# A nanobody against a Ralstonia DUF600 protein

The surface that this nanobody covered on its target, a DUF600 domain-containing protein from Ralstonia, ran from two stretches of beta strand through a loop to the start of a helix. It mixed aromatic and aliphatic side chains with charged ones, most of them acidic.

Target sequence: MESKDIEICRGIGQILYDAAPAGVSQVLMKAELAPEGDACKFEYDYSKENGESGWFLPEDGMVDQRLRELLVLHRDFFVSQNQPPWKVFSYKLDVEKGKFSLQLSYD

Starting nanobody (VHH) sequence: EVQLVESGGGLVQPGRSLTLSCAASGFTISGSILGWYRQAPGKQRELVAAIRDESTQYADSVKGRFTISRDNAKNSIYLQMNSLRPEDTALYYCAAYDPGDHTLTYWGQGTQVTVSS

Predicted structure:
């Protein structure tokens, strides 16, 4: 049984996997969530095994909104566990292994 | 205040061409990601094309038919739509990422493109 924050992170990973360009090995998302949770700045990048890298936008125009909703849930969970609310959520998905890494910034 | 104003939509026959324009104000488009999305009735908004500096992204359904471009001097982006098909019928939106200190995605009000016999 996994914790709620891990469950949310797997949901984020599935959305990023579906949104990424074909043939990528890594997907990077940097998200800066507003204090009120009603807005979020997203940056999306990819890399491929051949060394190619670049930016992209999800083809589905609702991806940002779905990700923001999950990010609000994640931050609320952190607060519910007596952790400070994070400000920037940096997510890296390893596409082949289906694993993610997360870096949170509080500044 | 950031604003995006689309123009150039209309009713056209299949196989014809249109050029959409999006004039940006309140920020300089250089270095920003801008793009065109479209939404057909009853469907979700989908990316058509995006541009950052000289790098472009296209939806598979429009590759070879549509071309996104920008004019930094006019602070505008364009979408040249060739070989239009009925399935291209949609409300077309201009969008901008990171246009200023308040790093939010901004959307225009849209311009309607209708492709019908």
């Amino acid at each position: 049984m996994e914790s709620k924050d891990i469950e949310i992170c797997r949901g984020i990973g599935q959305i990023l996997y579906d949104a990424a360009p074909a043939g990528v090995s890594q997907v990077l998302m940097k998200a800066e969530l507003a204090p009120e949770g009603d807005a979020c700045k997203f940056e999306y990048d990819y890399s491929k095994e051949n060394g190619e890298s670049g930016w992209f936008l999800p083809e589905d125009g609702m991806v940002d909104q779905r990700l923001r909703e999950l990010l609000v849930l994640h931050r609320d969970f952190f607060v519910s566990q007596n952790q400070p609310p994070w400000k920037v959520f940096s997510y890296k998905l390893d596409v082949e292994k289906g694993k993610f890494s997360l870096q949170l910034s509080y500044d | 205040e950031v604003q995006l104003v689309e123009s150039g939509g209309g009713l056209v026959q299949p196989g014809r061409s249109l050029t959409l324009s999006c004039a940006a104000s309140g920020f300089t488009i250089s270095g920003s990601i801008l793009g065109w999305y479209r939404q057909a009735p009853g469907k979700q908004r989908e990316l058509v094309a995006a541009i950052r500096d000289e790098s472009t992204q296209y939806a598979d359904s429009v590759k070879g038919r549509f071309t996104i471009s920008r004019d930094n001097a006019k602070n505008s982006i364009y979408l040249q739509m060739n070989s239009l098909r009925p399935e291209d019928t949609a409300l077309y939106y201009c969008a901008a990422y990171d246009p200023g200190d308040h790093t939010l995605t901004y959307w225009g009000q849209g311009t309607q493109v209708t492709v019908s016999s």

Residues are numbered sequentially along each chain, not by an antibody scheme. Nothing was measured in a laboratory: every structure and every effect came from computer prediction. Each design was made from, and compared with, the best one so far, called the baseline. The first baseline was the starting nanobody, which could not be placed on the target with confidence.

## The CDR2 loop

Replacing the binder's arginine 52 with tyrosine was predicted to be harmful. Neither version had a reliable position on the target, so no contacts could explain the difference.

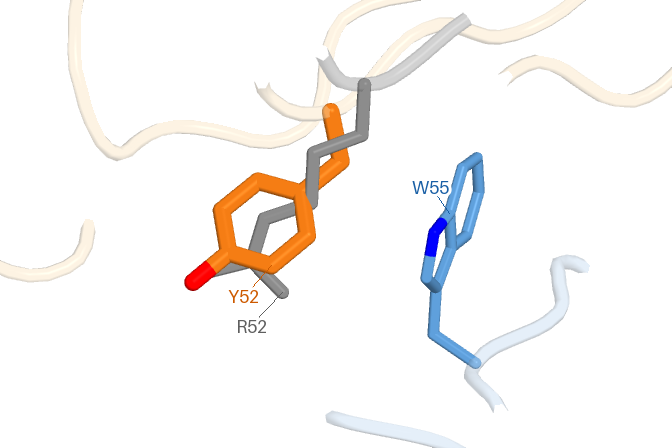
Arginine 52 to tyrosine near target Trp55, with the old side chain in gray, the new one in orange and the target in blue. Dashes in these pictures mark polar contacts in a single prediction; the discussion ignores those that don't recur across predictions.

Changing serine 55 to glutamate also gave a predicted loss. An added negative charge might suit this acidic surface poorly, but the complex remained too uncertain to say, and the starting sequence stayed as the baseline.

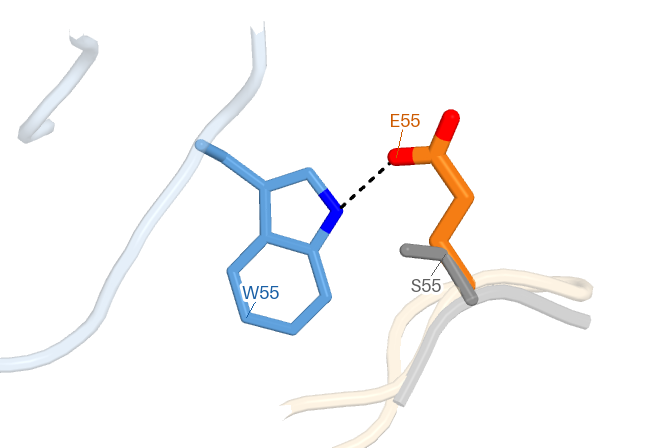
The binder's serine 55 to glutamate, shown with the target's Trp55.

## CDR1 and CDR3 along the target's strands

The next design combined isoleucine 33 to leucine with leucine 104 to proline, and it was predicted to bind far better. The nanobody now took up a defined position, with Leu33 of CDR1 resting against target Trp55 and Leu57, while Pro104 of CDR3 made no consistent contact. Leucine branches farther from the backbone than isoleucine and may have fitted that hydrophobic patch better, whereas proline may have restrained CDR3. Neither replacement was tried alone, so the credit could not be divided. Both entered the baseline.

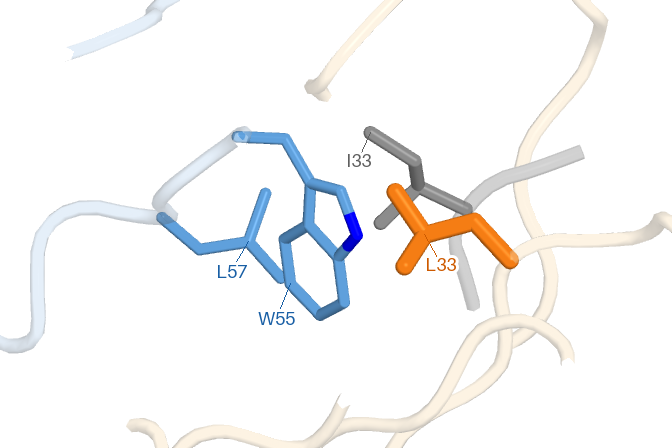
Isoleucine 33 to leucine, with target Trp55 and Leu57.

With histidine 102 to arginine, computed binding went down sharply. The binder's His102 had lain against target Glu43, Tyr44 and Leu57, shared a backbone hydrogen bond with Phe42, and hydrogen-bonded to the backbones of Tyr44 and Phe56. The arginine design could not be placed reliably, suggesting that this version of CDR3 accommodated the longer side chain poorly. His102 was kept.

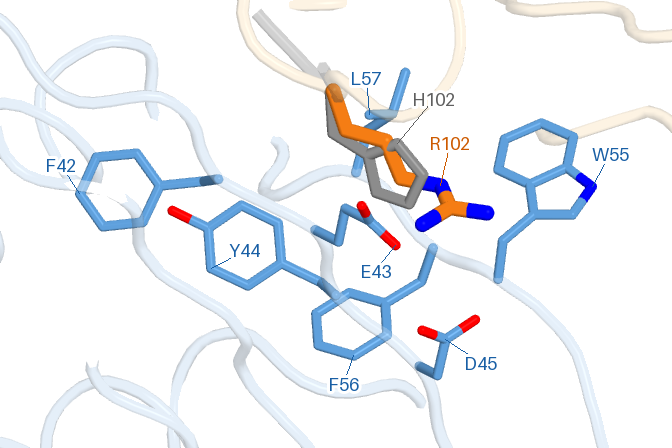
Histidine 102 to arginine, with target Phe42 through Asp45 and Trp55 through Leu57.

Pairing arginine 52 to tyrosine with histidine 102 to arginine was predicted to be strongly deleterious. Tyr52 leaned on target Trp55, as Arg52 had. Arg102 kept the hydrogen bonds to target Phe42 and Tyr44, lost the one to Phe56, and formed a salt bridge with Asp45. An attractive new charge pair was thus no guarantee of a better design, and neither replacement was carried forward.

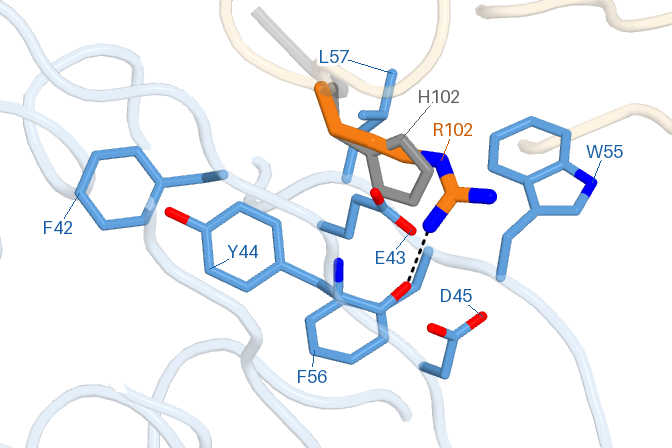
Histidine 102 to arginine in the paired design, with target residues including Phe42, Tyr44, Asp45 and Phe56.

## Around target Trp55 and Leu57

Alanine 50 to leucine, together with isoleucine 51 to glycine, produced a large predicted loss. The binder's Ala50 had sat against target Trp55, which Ile51 only grazed, and the new design had no dependable placement. Leucine may have crowded the tryptophan, or glycine may have loosened the base of CDR2. The two effects could not be separated, and the pair was dropped.

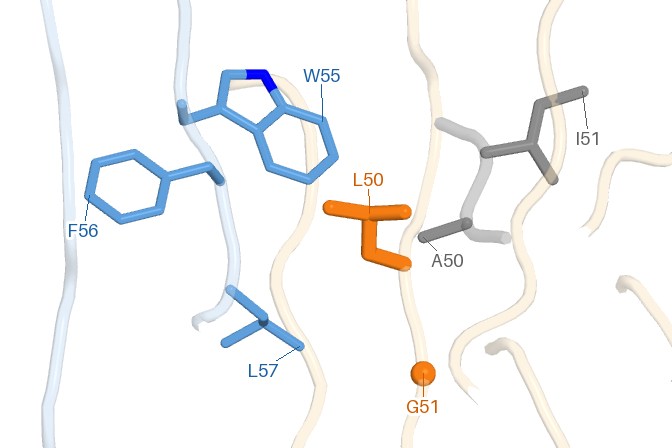
Alanine 50 to leucine and isoleucine 51 to glycine, with target Trp55, Phe56 and Leu57.

Arginine 52 to leucine was predicted to be very harmful. Arg52 had pressed against target Trp55, and without it the arrangement of the complex became uncertain. Arginine's long chain and flat tip can both lie along an aromatic ring, a contact this baseline may have depended on. Arg52 stayed.

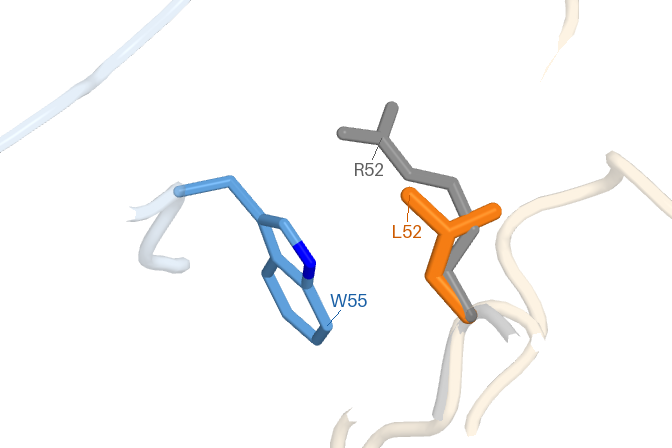
Arginine 52 to leucine near target Trp55, with the variant superimposed on the baseline's pose.

Tyrosine 97 to alanine was predicted to be beneficial. The binder's Tyr97 had touched target Leu57, whereas Ala97 had no lasting contact. Elsewhere in CDR3, Asp101 gained a salt bridge with target Lys41 and Thr103 gained a hydrogen bond to the backbone of target Phe42, although His102 lost its bond to target Phe56. Removing the bulky ring probably let the loop settle differently along the strand. Ala97 joined the baseline.

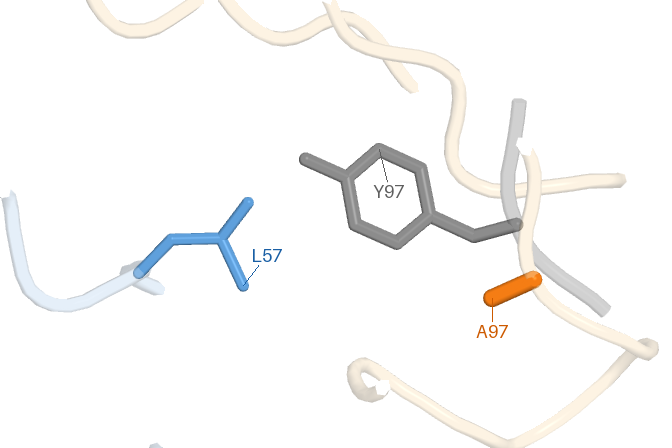
Tyrosine 97 to alanine, with target Leu57.

On this new baseline, arginine 52 to leucine was predicted to bind worse, though the penalty was smaller than before. Both side chains lay against target Trp55, so the contacts did not account for the loss. Arginine was again retained.

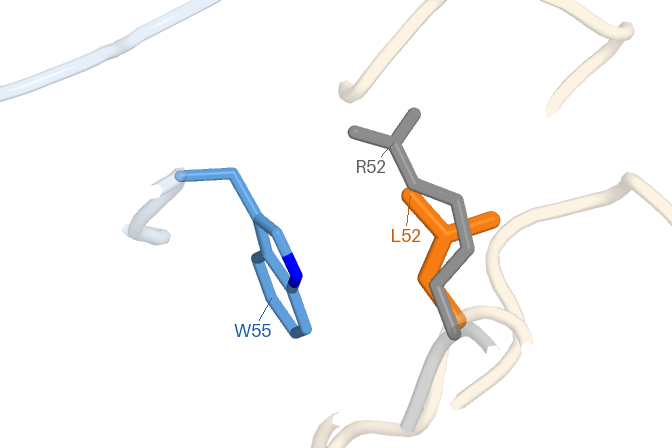
Arginine 52 to leucine, shown beside target Trp55.

Tyrosine 58 to phenylalanine was predicted to be neutral. Either ring only brushed target Glu59, which suggested that the tyrosine's hydroxyl added little to the interface. The baseline was left unchanged.

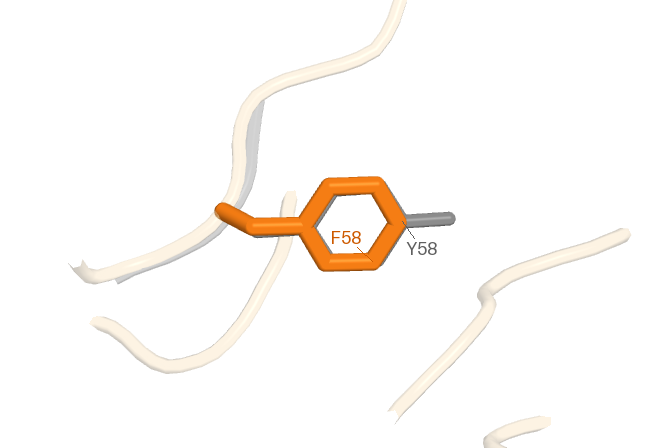
Tyrosine 58 to phenylalanine, with no target residue near enough to be drawn.

## CDR3 and CDR2 across the strand residues

Histidine 102 to arginine, now made alongside Ala97, brought a large predicted gain. His102 had hydrogen-bonded to the backbones of target Phe42 and Tyr44 and touched Glu43, Tyr44, Trp55 and Leu57. Arg102 instead lay along Glu43 and formed salt bridges with both Glu43 and Asp45. Residues two apart on a strand point the same way, so one arginine can reach both acids.

The earlier design with this single replacement differed only in having Tyr97, whose ring may have kept CDR3 from presenting the arginine well. Arg102 became part of the baseline.

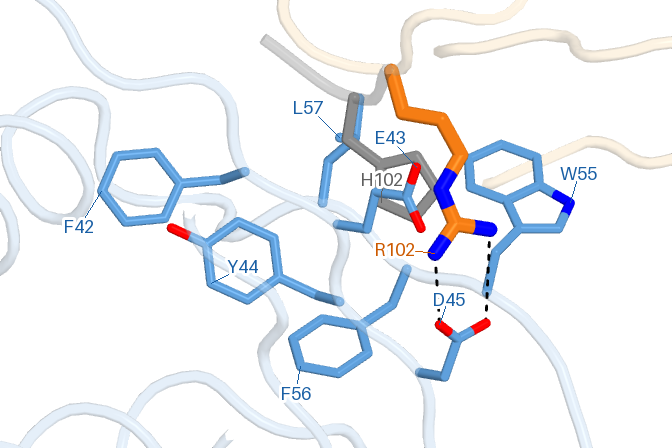
Histidine 102 to arginine, with target Glu43, Asp45 and neighbouring residues.

Computed binding held about level with glutamine 57 to methionine. The binder's Gln57 had rested on target Trp55 and Phe56 and hydrogen-bonded to the backbone of target Leu57. Methionine gave up that bond but packed against all three residues, apparently an even trade. Gln57 remained.

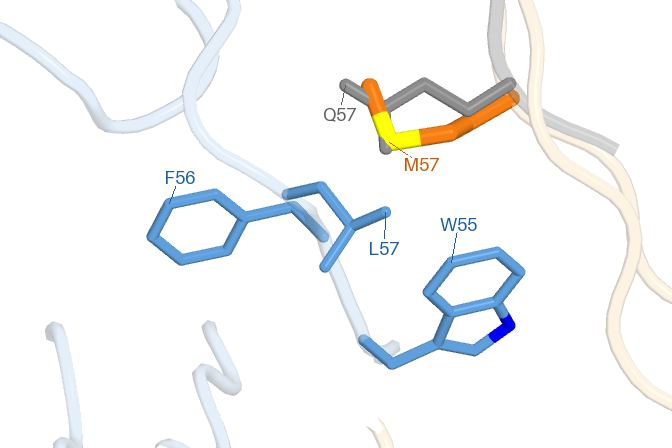
The binder's glutamine 57 to methionine, with target Trp55, Phe56 and Leu57.

The design with arginine 102 to tyrosine was predicted to bind far worse. Tyr102 touched target Glu43 and Trp55, but an uncharged ring could not keep the salt bridges to Glu43 and Asp45. Their loss was the likely cause, and the design was set aside.

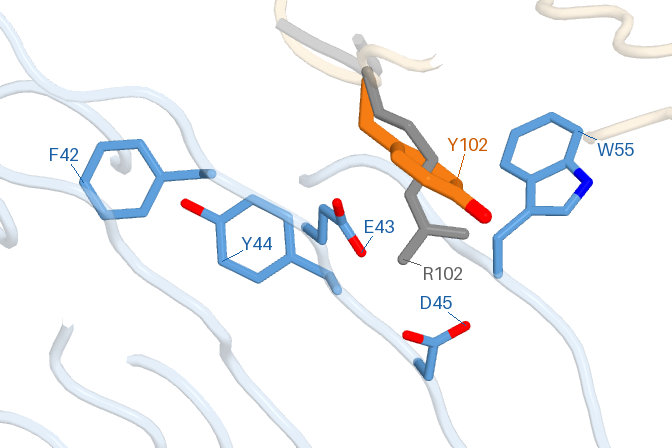
Arginine 102 to tyrosine, with target Phe42 through Asp45 and Trp55.

## The binder's side of the Trp55 patch

Leucine 33 to phenylalanine was predicted to be deleterious. Leu33 had reached both target Trp55 and Leu57, but Phe33 met only Trp55, and the binder's Arg52 lost its own contact with that tryptophan. The larger, rigid ring seemed to disturb the packing around it, so Leu33 was kept.

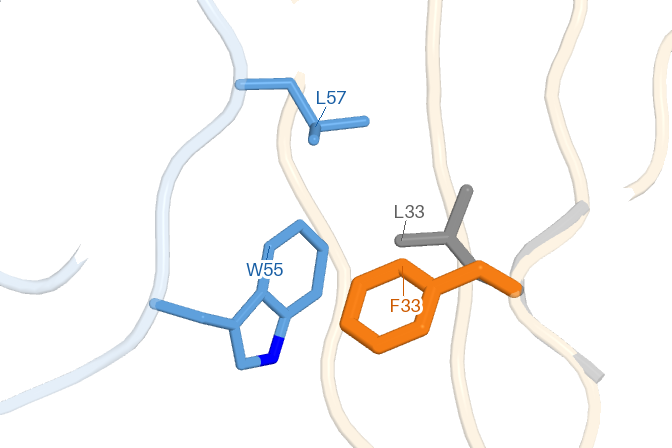
Leucine 33 to phenylalanine, with target Trp55 and Leu57.

When arginine 52 to phenylalanine was combined with arginine 102 to glutamine, computed binding fell steeply. The arginines had supplied packing against target Trp55 and salt bridges to Glu43 and Asp45, respectively, and the new design could not be positioned with confidence. Losing the charge at position 102 was a plausible cause, but Phe52 may have contributed. Neither was adopted.

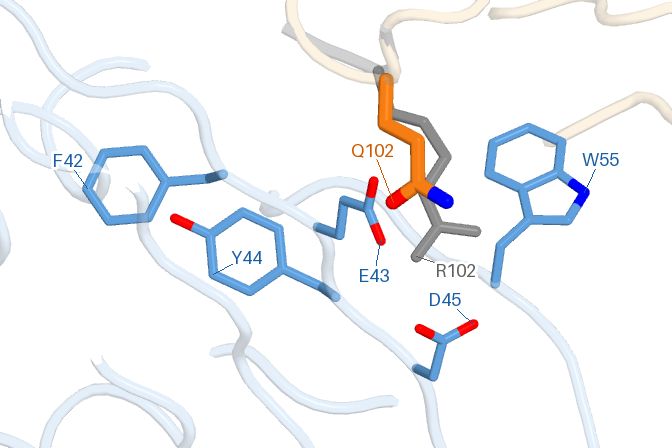
Arginine 102 to glutamine, overlaid on the baseline's pose, with target Phe42 through Asp45 and Trp55.

Arginine 52 to leucine, made on the baseline carrying Arg102, was predicted to be harmless. Leucine contacted target Trp55, as arginine did, and with no clear gain the baseline stood. The same replacement had gone from a large predicted loss to a smaller one to about none, perhaps because a better-anchored CDR3 left less depending on position 52.

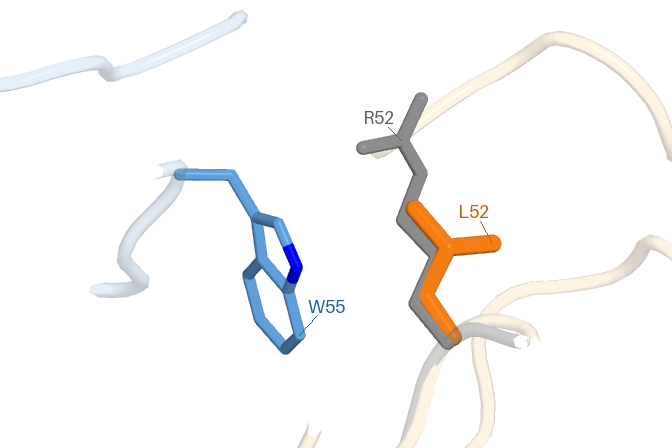
Arginine 52 to leucine, drawn with target Trp55.

## The interface as a whole

The best design carried Leu33, Ala97, Arg102 and Pro104. Its interface was modelled with confidence, and it was predicted to bind far better than the start.

Its sequence: EVQLVESGGGLVQPGRSLTLSCAASGFTISGSLLGWYRQAPGKQRELVAAIRDESTQYADSVKGRFTISRDNAKNSIYLQMNSLRPEDTALYYCAAADPGDRTPTYWGQGTQVTVSS

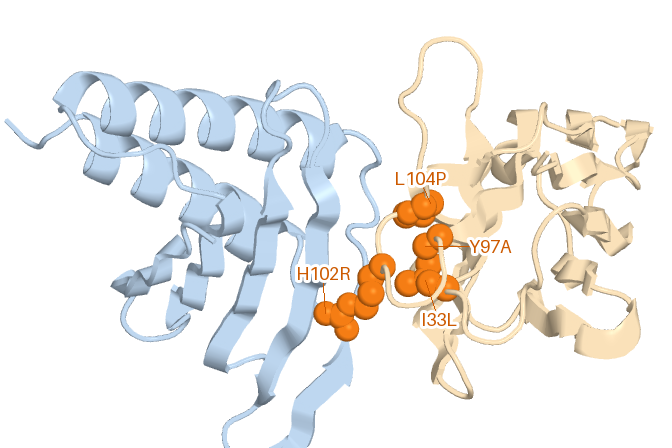
The whole complex, with the target in pale blue, the binder in pale orange and the side chains that differ from the start as orange spheres.

Against this target, the predictions favored close packing around the hydrophobic patch of Trp55 and Leu57. The binder's Leu33 spanned both residues, while its Ala50, Arg52, Ser55 and Gln57 surrounded the tryptophan, with Ser55 also hydrogen-bonding to it. The framework extended the interface: Leu47 touched target Leu57, Gln44 met target Met62, and Arg45 and Leu47 made backbone hydrogen bonds with target Gly61 and Glu59, respectively. The binder's Asp60 also hydrogen-bonded to Glu59, although this brought like charges close together.

Along the target's charged strand, the predictions favored complementary charges in CDR3. Asp101 faced target Lys41, Arg102 bridged Glu43 and Asp45, and Thr103 held the backbone of Phe42. Arginine at 102 was favored only with the small alanine at 97, and in a loop that also carried Pro104.

The predictions tolerated methionine at binder position 57, phenylalanine at 58 and, once Ala97 and Arg102 were present, leucine at 52. They disfavored phenylalanine at 33, leucine at 50 combined with glycine at 51, and, on the uncertain starting design, glutamate at 55. Every design with an aromatic ring at 52 was also predicted to bind worse, as was every design that exchanged the salt-bridged Arg102 for an uncharged side chain.